# Shaping a minibinder for an archaeal DUF5615 protein

The target is a DUF5615 domain-containing protein from Archaea, possibly a single domain of it: MKFIADENVPLKAIEKLREDMDIKSVIEIKKGMRDLEIVKISSEEKAVIITFDKDFGRLATVSKVKPFGVILLRIQPKSIEYIYKYIKWLIKMNINFNGKLIIARENNIREIKIK

The starting design is a 94-residue helical minibinder: SEQGLIPTERDERRLSPAERRQVARAVRELEAAEGLPDAEVRALIRRILRAARSEAALKILYFHVQPRFPDLPPGELRAIYREALRALRRRRRQ

Predicted structure:
């Protein structure tokens, strides 16, 4: 499973996550990448987007171009270590991310189909 | 399965105001416990989960524990959760 992290996910957390998963940051590809470019990469490469940006939640539901999958982090980004641990734990739960918007909150997770 | 232990929006909406304050307090205690010896962390987790007043609150408290202490054995955390659930169900039977 491939993952692509938006620029709002700390690169140091992404570097730690590489020991456990196939993940790249958009910063490593192109600085200032636009949201629709990220969606296109997600669709073409079958990569799940990881982001703190609520606008990706909206784009995933209303956009004509559909991402492969989206994890919207709605947790407080207290530290790089917390972000790393949360994502590591989330991935281990064997959720099927394909064709879904996963809204990951402090108190719950919600799954929304994006076709 | 771990998926059956994931709280939903419905679980969160079912919390009373007192339970919401309890969860907020527990989160602060868990944050303060990061870096403590494993025995102290386990004792804290047992106390927090045992204090839950509903199954929804218990699920949400457990959801806060898991990602904060990923190095603790998952089976041990599950056992602590199950003990708290059994105790809660005994208290609620008539």
């Amino acid at each position: 499973m491939k993952f692509i992290a938006d620029e709002n996910v700390p690169l140091k957390a992404i570097e730690k996550l590489r020991e456990d998963m196939d993940i790249k940051s958009v910063i490593e590809i192109k600085k200032g990448m636009r949201d629709l470019e990220i969606v296109k990469i997600s669709s073409e490469e079958k990569a799940v987007i990881i982001t703190f940006d609520k606008d990706f939640g909206r784009l995933a539901t209303v956009s004509k171009v559909k991402p492969f999958g989206v994890i919207l982090l709605r947790i407080q980004p207290k530290s790089i270590e917390y972000i790393y641990k949360y994502i590591k734990w989330l991935i281990k739960m064997n959720i099927n991310f394909n064709g879904k918007l996963i809204i990951a909150r402090e108190n719950n997770i919600r799954e929304i189909k994006i076709k | 399965s771990e998926q059956g232990l994931i709280p939903t929006e419905r679980d969160e909406r079912r919390l009373s105001p007192a339970e919401r304050r309890q969860v907020a307090r527990a989160v602060r205690e868990l944050e303060a416990a990061e870096g403590l010896p494993d025995a102290e962390v386990r004792a804290l987790i047992r106390r927090i989960l045992r204090a839950a007043r509903s199954e929804a609150a218990l699920k949400i408290l457990y959801f806060h524990v898991q990602p904060r202490f990923p190095d603790l054995p998952p089976g041990e955390l599950r056992a602590i959760y199950r003990e708290a659930l059994r105790a809660l169900r005994r208290r609620r039977r008539q």

All structures and binding effects here are computed predictions, and nothing has been measured.

The binder's N-terminal loop lies along target Met93 and Asn107 to Ile109, while helix 1 reaches target Arg105, Asn107 and Asn108. Helix 4 sets Phe63, Gln66 and Pro67 against target Trp89. Each variant is made from, and compared with, the template: the best design so far. Mutated residues always belong to the binder.

## The N-terminal loop and helices 2 and 4

Problem: What does Gln3Leu do in the N-terminal loop?

Solution: Predicted binding is about unchanged, so the template stays. Gln3 hydrogen-bonds to the backbone of target Asn94, whereas leucine finds no lasting partner. Binder Pro7 also loses its contacts with target Asn108 and Ile109, at no evident cost.

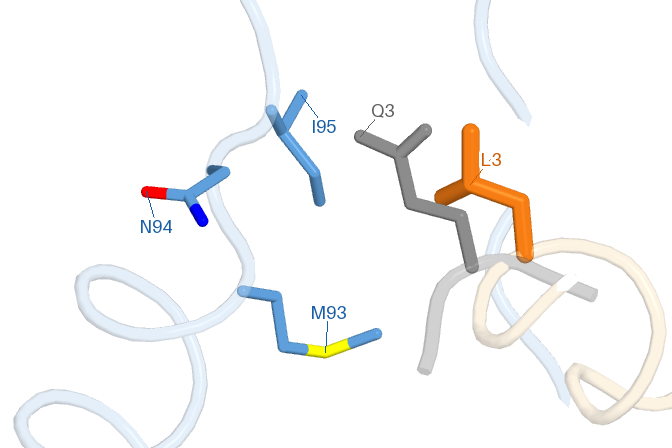
Gln3Leu near target Met93, Asn94 and Ile95, with the old side chain gray, the new one orange and the target blue. Dashes in these pictures mark polar contacts in a single prediction; some don't hold up in repeat predictions, and the text doesn't count them.

Problem: How does Gln3Val/Pro67Glu fare?

Solution: It is far less likely to bind, by the model, which cannot place it reliably. Valine cannot form glutamine's side-chain hydrogen bond, and glutamate puts a charge where Pro67 meets target Tyr86 and Trp89. Since leucine is tolerated at position 3, the charge is the likelier cause.

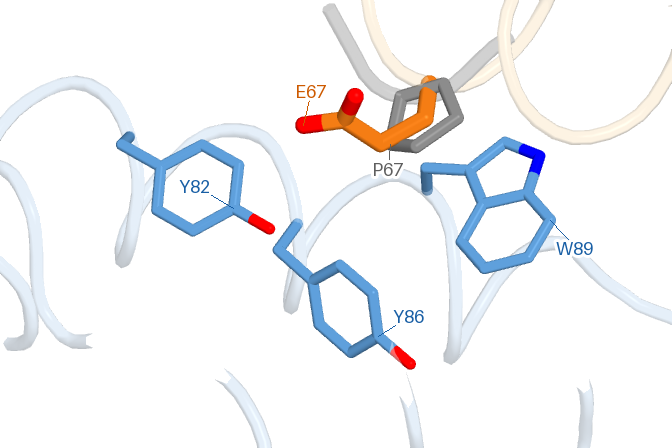
Pro67Glu with target Tyr82, Tyr86 and Trp89.

Problem: What about Gln3Lys?

Solution: It is an equally good predicted binder and is not adopted. Lysine gives up the bond to target Asn94 and sits near the likewise positive target Lys100, suggesting a forgiving position.

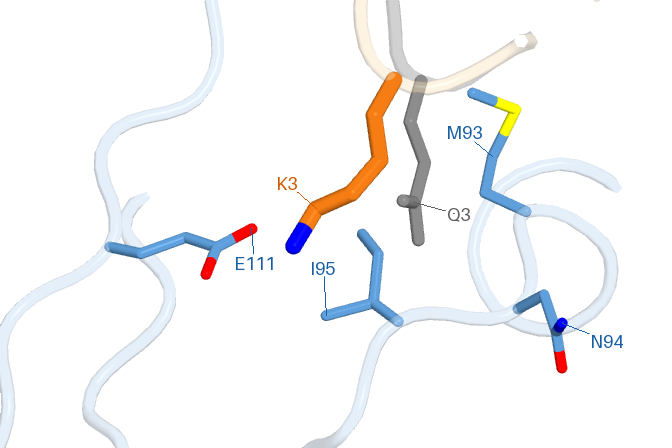
Gln3Lys with target Met93, Asn94, Ile95 and Glu111.

Problem: What follows from Glu31Leu in helix 2?

Solution: The variant is a far poorer predicted binder. Glu31 forms a salt bridge with target Lys78, which uncharged leucine cannot make. That loss may contribute, but with no dependable pose the cause is uncertain.

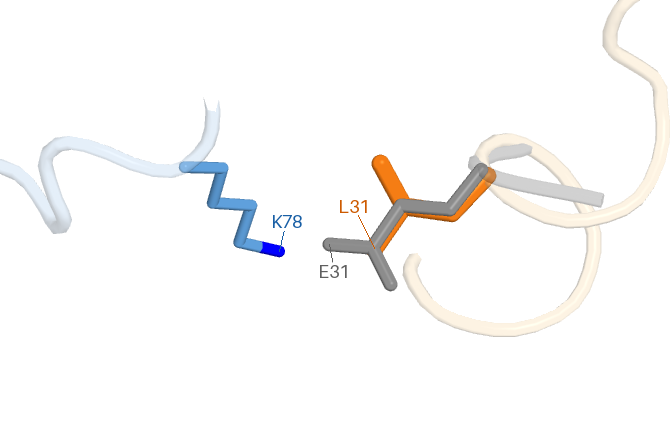
Glu31Leu overlaid on the template's pose, near target Lys78.

Problem: What does Pro7Ala/Thr8Gly do to the N-terminal loop's binder?

Solution: The model finds it much less likely to bind and settles on no clear placement. Pro7 rests on target Asn107 and Asn108 and makes a backbone hydrogen bond with Ile109; Thr8 only grazes Asn108. Both mutations add flexibility, which may loosen the loop.

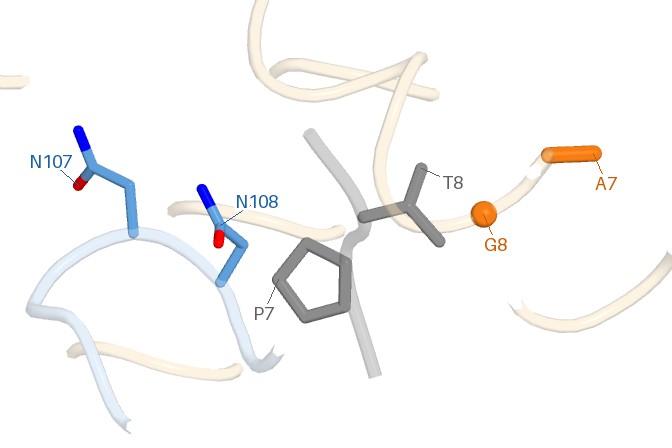
Pro7Ala/Thr8Gly overlaid on the template's pose, with target Asn107 and Asn108.

Problem: How does Pro67Ala in helix 4 compare?

Solution: Predicted binding holds level, and the template stays. Like proline, alanine touches target Tyr86 and Trp89, so the ring seems dispensable. Binder Phe63, Pro70 and Asp71 gain contacts with target Tyr86, Trp89 and Lys88 respectively, without net benefit.

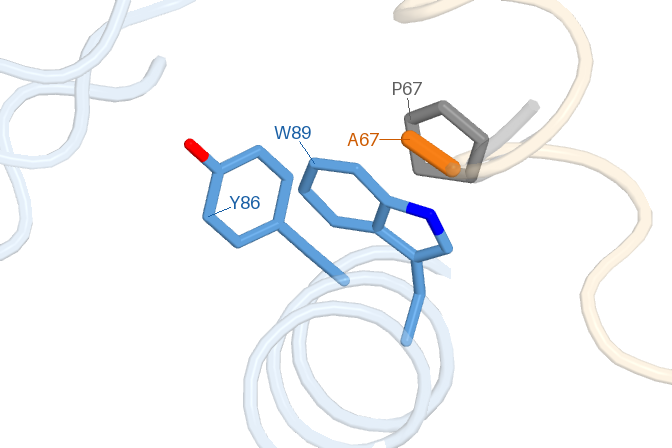
Pro67Ala with target Tyr86 and Trp89.

Problem: What happens with Ile6Asn/Thr8Glu?

Solution: This is a much poorer predicted binder, with no trustworthy pose. Ile6 nestles against target Met93 and Ile109, a hydrophobic surface that probably suits polar asparagine badly. Glutamate replacing the peripheral Thr8 could also contribute.

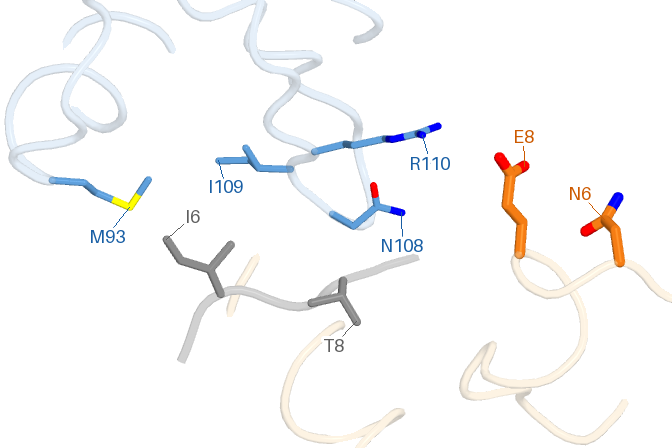
Ile6Asn/Thr8Glu overlaid on the template's pose, with target Met93, Asn108, Ile109 and Arg110.

## Around the target's Arg105–Asn108 loop and Trp89

Problem: How does Glu12Ala/Arg68Lys, spanning helices 1 and 4, perform?

Solution: It is less likely to bind, by the model, and its placement is uncertain. Alanine cannot make Glu12's hydrogen bonds to target Asn107 and Asn108, while lysine keeps the positive charge that Arg68 holds near target Lys78. Either mutation could be responsible.

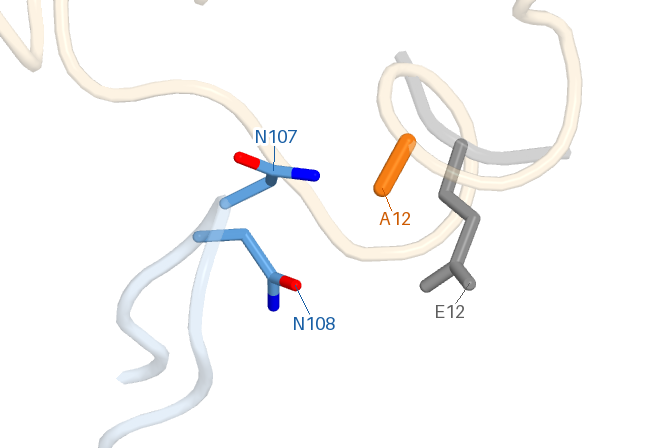
Glu12Ala with target Asn107 and Asn108.

Problem: What is the effect of Glu9Arg/Glu12Tyr in helix 1?

Solution: A far poorer predicted binder results, with no reliable pose. Glu9 pairs with target Arg105, so arginine plausibly turns attraction into repulsion. Tyrosine may also crowd the target asparagines that Glu12 contacts.

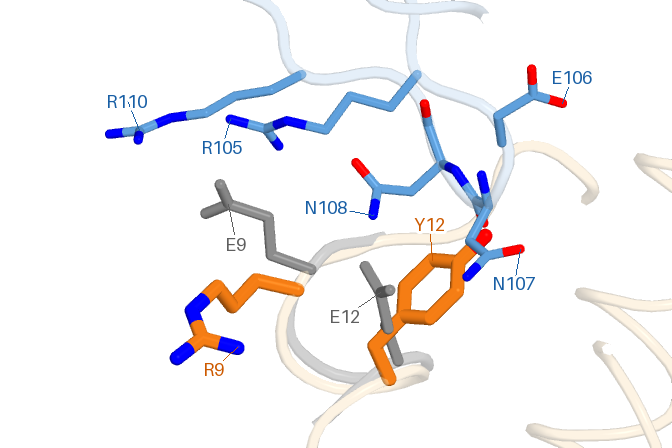
Glu9Arg/Glu12Tyr overlaid on the template's pose, with target Arg105 to Asn108 and Arg110.

Problem: What does Gln66Met do in helix 4?

Solution: By the model, it is about as likely to bind, and the template stays. Glutamine and methionine are flexible and similar in length, and both lie against target Trp89.

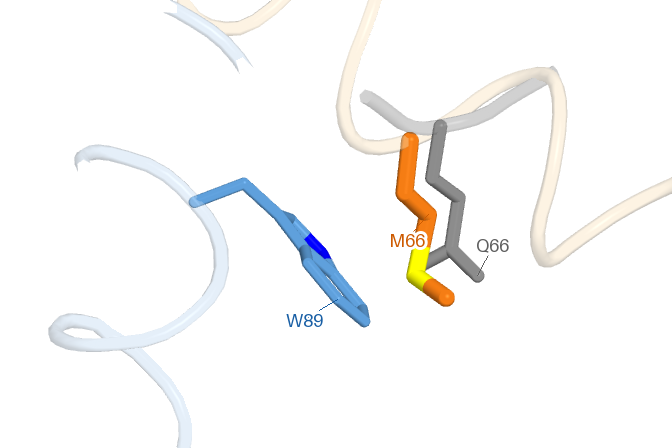
Gln66Met with target Trp89.

Problem: How does Pro7Phe/Gln66Phe turn out?

Solution: It is far less likely to bind, by the model, and cannot be positioned with confidence. Bulky rings replace Pro7, beside target Asn107 to Ile109, and Gln66, on target Trp89. Crowding or lost loop rigidity could explain it.

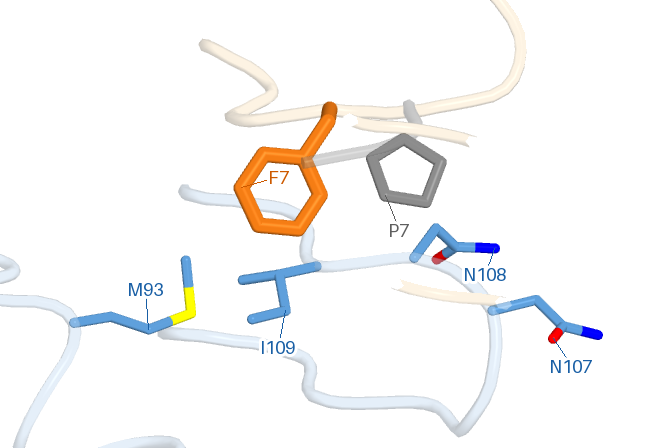
Pro7Phe with target Met93, Asn107, Asn108 and Ile109.

Problem: What about Glu9Ser/Glu12Gly?

Solution: The pair gives a poorer predicted binder whose pose is unresolved. Serine cannot form Glu9's salt bridge to target Arg105. Glycine removes the side chain facing target Asn107 and Asn108 and may destabilize helix 1.

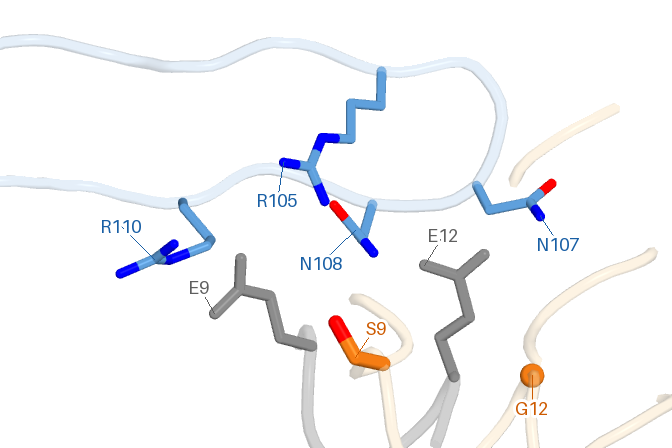
Glu9Ser/Glu12Gly with target Arg105, Asn107, Asn108 and Arg110.

Problem: What comes of Glu12Ser/Leu36Ala?

Solution: It is a better predicted binder and becomes the template. Serine only brushes target Asn107 and Asn108, so Glu12's hydrogen bonds are evidently not essential. Loop position 36 stays clear of the target. Binder Pro70 gains contacts with target Lys88, Trp89 and Lys92, while Pro7 and Ile60 lose some around Asn107 to Ile109. This shift may help, but neither mutation can be credited alone.

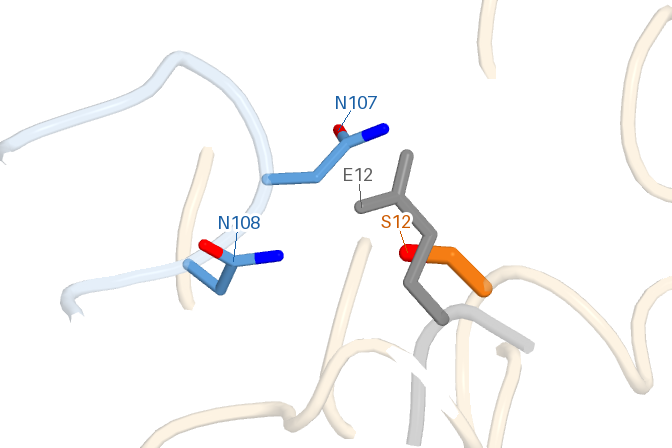
Glu12Ser with target Asn107 and Asn108.

Problem: How does Pro7Met/Glu34Arg, in two loops, compare?

Solution: The model rates it far less likely to bind and finds no convincing placement. Methionine replaces the proline resting on target Asn107, while arginine removes a like-charge pairing with target Glu81. That relief might be expected to help, so suspicion falls on losing proline, though no variant changes Pro7 alone.

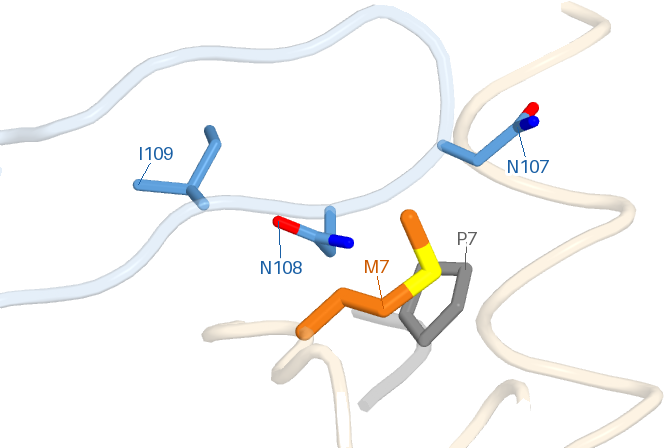
Pro7Met with target Asn107, Asn108 and Ile109.

## The target's Lys85–Lys92 helix and its surroundings

Problem: What does Gln3Arg/Pro67Ile do?

Solution: It makes a far better predicted binder and is the new template. Where Gln3 now only skims target Glu111, arginine forms a salt bridge and also bonds to the Asn94 backbone, despite nearby Lys100. Isoleucine keeps proline's contacts with target Tyr86 and Trp89 and adds Lys85, plausibly filling the surface more fully. Binder Ile6 reaches target Trp89, and Pro7 regains its backbone bond to Ile109, though His64 and Pro70 lose some packing. Either mutation, or both, may supply the gain.

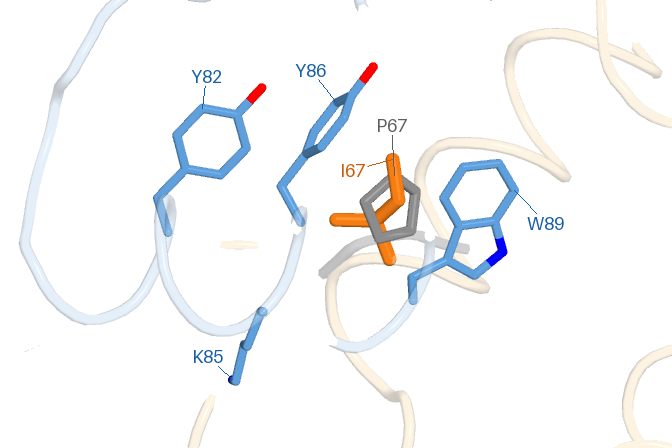
Pro67Ile with target Tyr82, Lys85, Tyr86 and Trp89.

Problem: What happens with Arg3Trp/Ile67Glu?

Solution: It is much less likely to bind, by the model, and lacks a credible pose. Tryptophan cannot form a salt bridge with target Glu111, and glutamate replaces isoleucine against target Tyr86 and Trp89. Both variants carrying Glu67 fare badly, suggesting this aromatic patch disfavors the charge.

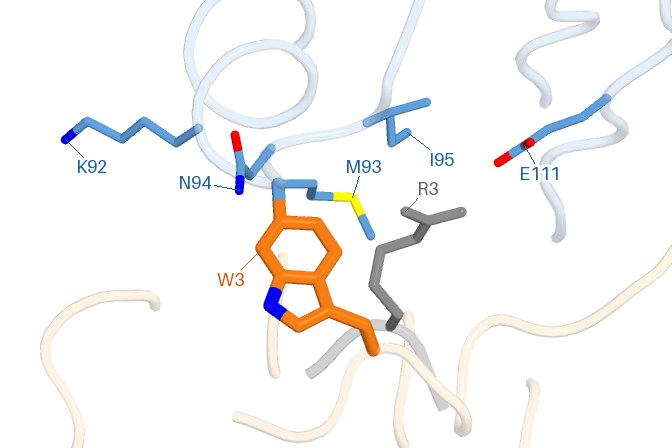
Arg3Trp with target Lys92 to Ile95 and Glu111.

Problem: How does Pro70Val, in the loop after helix 4, fare?

Solution: It is more likely to bind, by the model, and is carried forward. Valine keeps proline's packing on target Lys85 and Lys88 and its backbone hydrogen bond to Lys92. It also reaches target Trp89, probably extending the hydrophobic contact. Binder Glu31 loses its salt bridge to target Lys78, so that loss alone may not explain the Glu31Leu result.

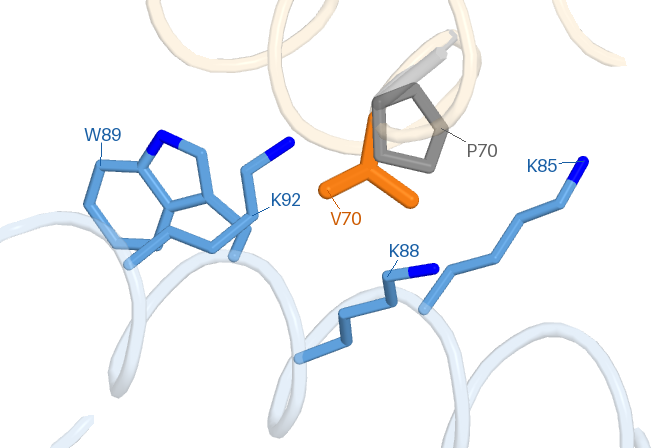
Pro70Val with target Lys85, Lys88, Trp89 and Lys92.

## What the target wants

The best design carries Gln3Arg/Glu12Ser/Leu36Ala/Pro67Ile/Pro70Val and is a far better predicted binder than the start, with a confidently modelled interface: SERGLIPTERDSRRLSPAERRQVARAVRELEAAEGAPDAEVRALIRRILRAARSEAALKILYFHVQIRFVDLPPGELRAIYREALRALRRRRRQ

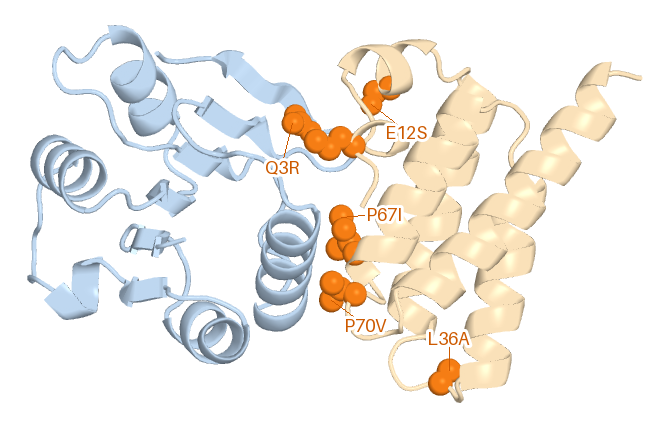
The final complex, with the target pale blue, the binder pale orange and side chains that differ from the start as orange spheres.

The predictions favor nonpolar side chains around target Trp89. Binder Ile6, Phe63, Ile67 and Val70 all touch it and together extend over target Tyr86, Met93 and Ile109. Val70 is the only gain traced to a single mutation, and Phe63 is never varied.

Along target Asn107 to Ile109, they favor keeping binder Pro7, with small, polar Ser12 nearby, which hydrogen-bonds to Asn108 in the final model. At the rim they favor complementary charges: binder Arg3 with target Glu111, and binder Glu9 with target Arg105.

They argue against glutamate at binder position 67, asparagine at 6, replacing Pro7 or Glu9, and leucine at 31, although all but the last are seen only alongside another mutation.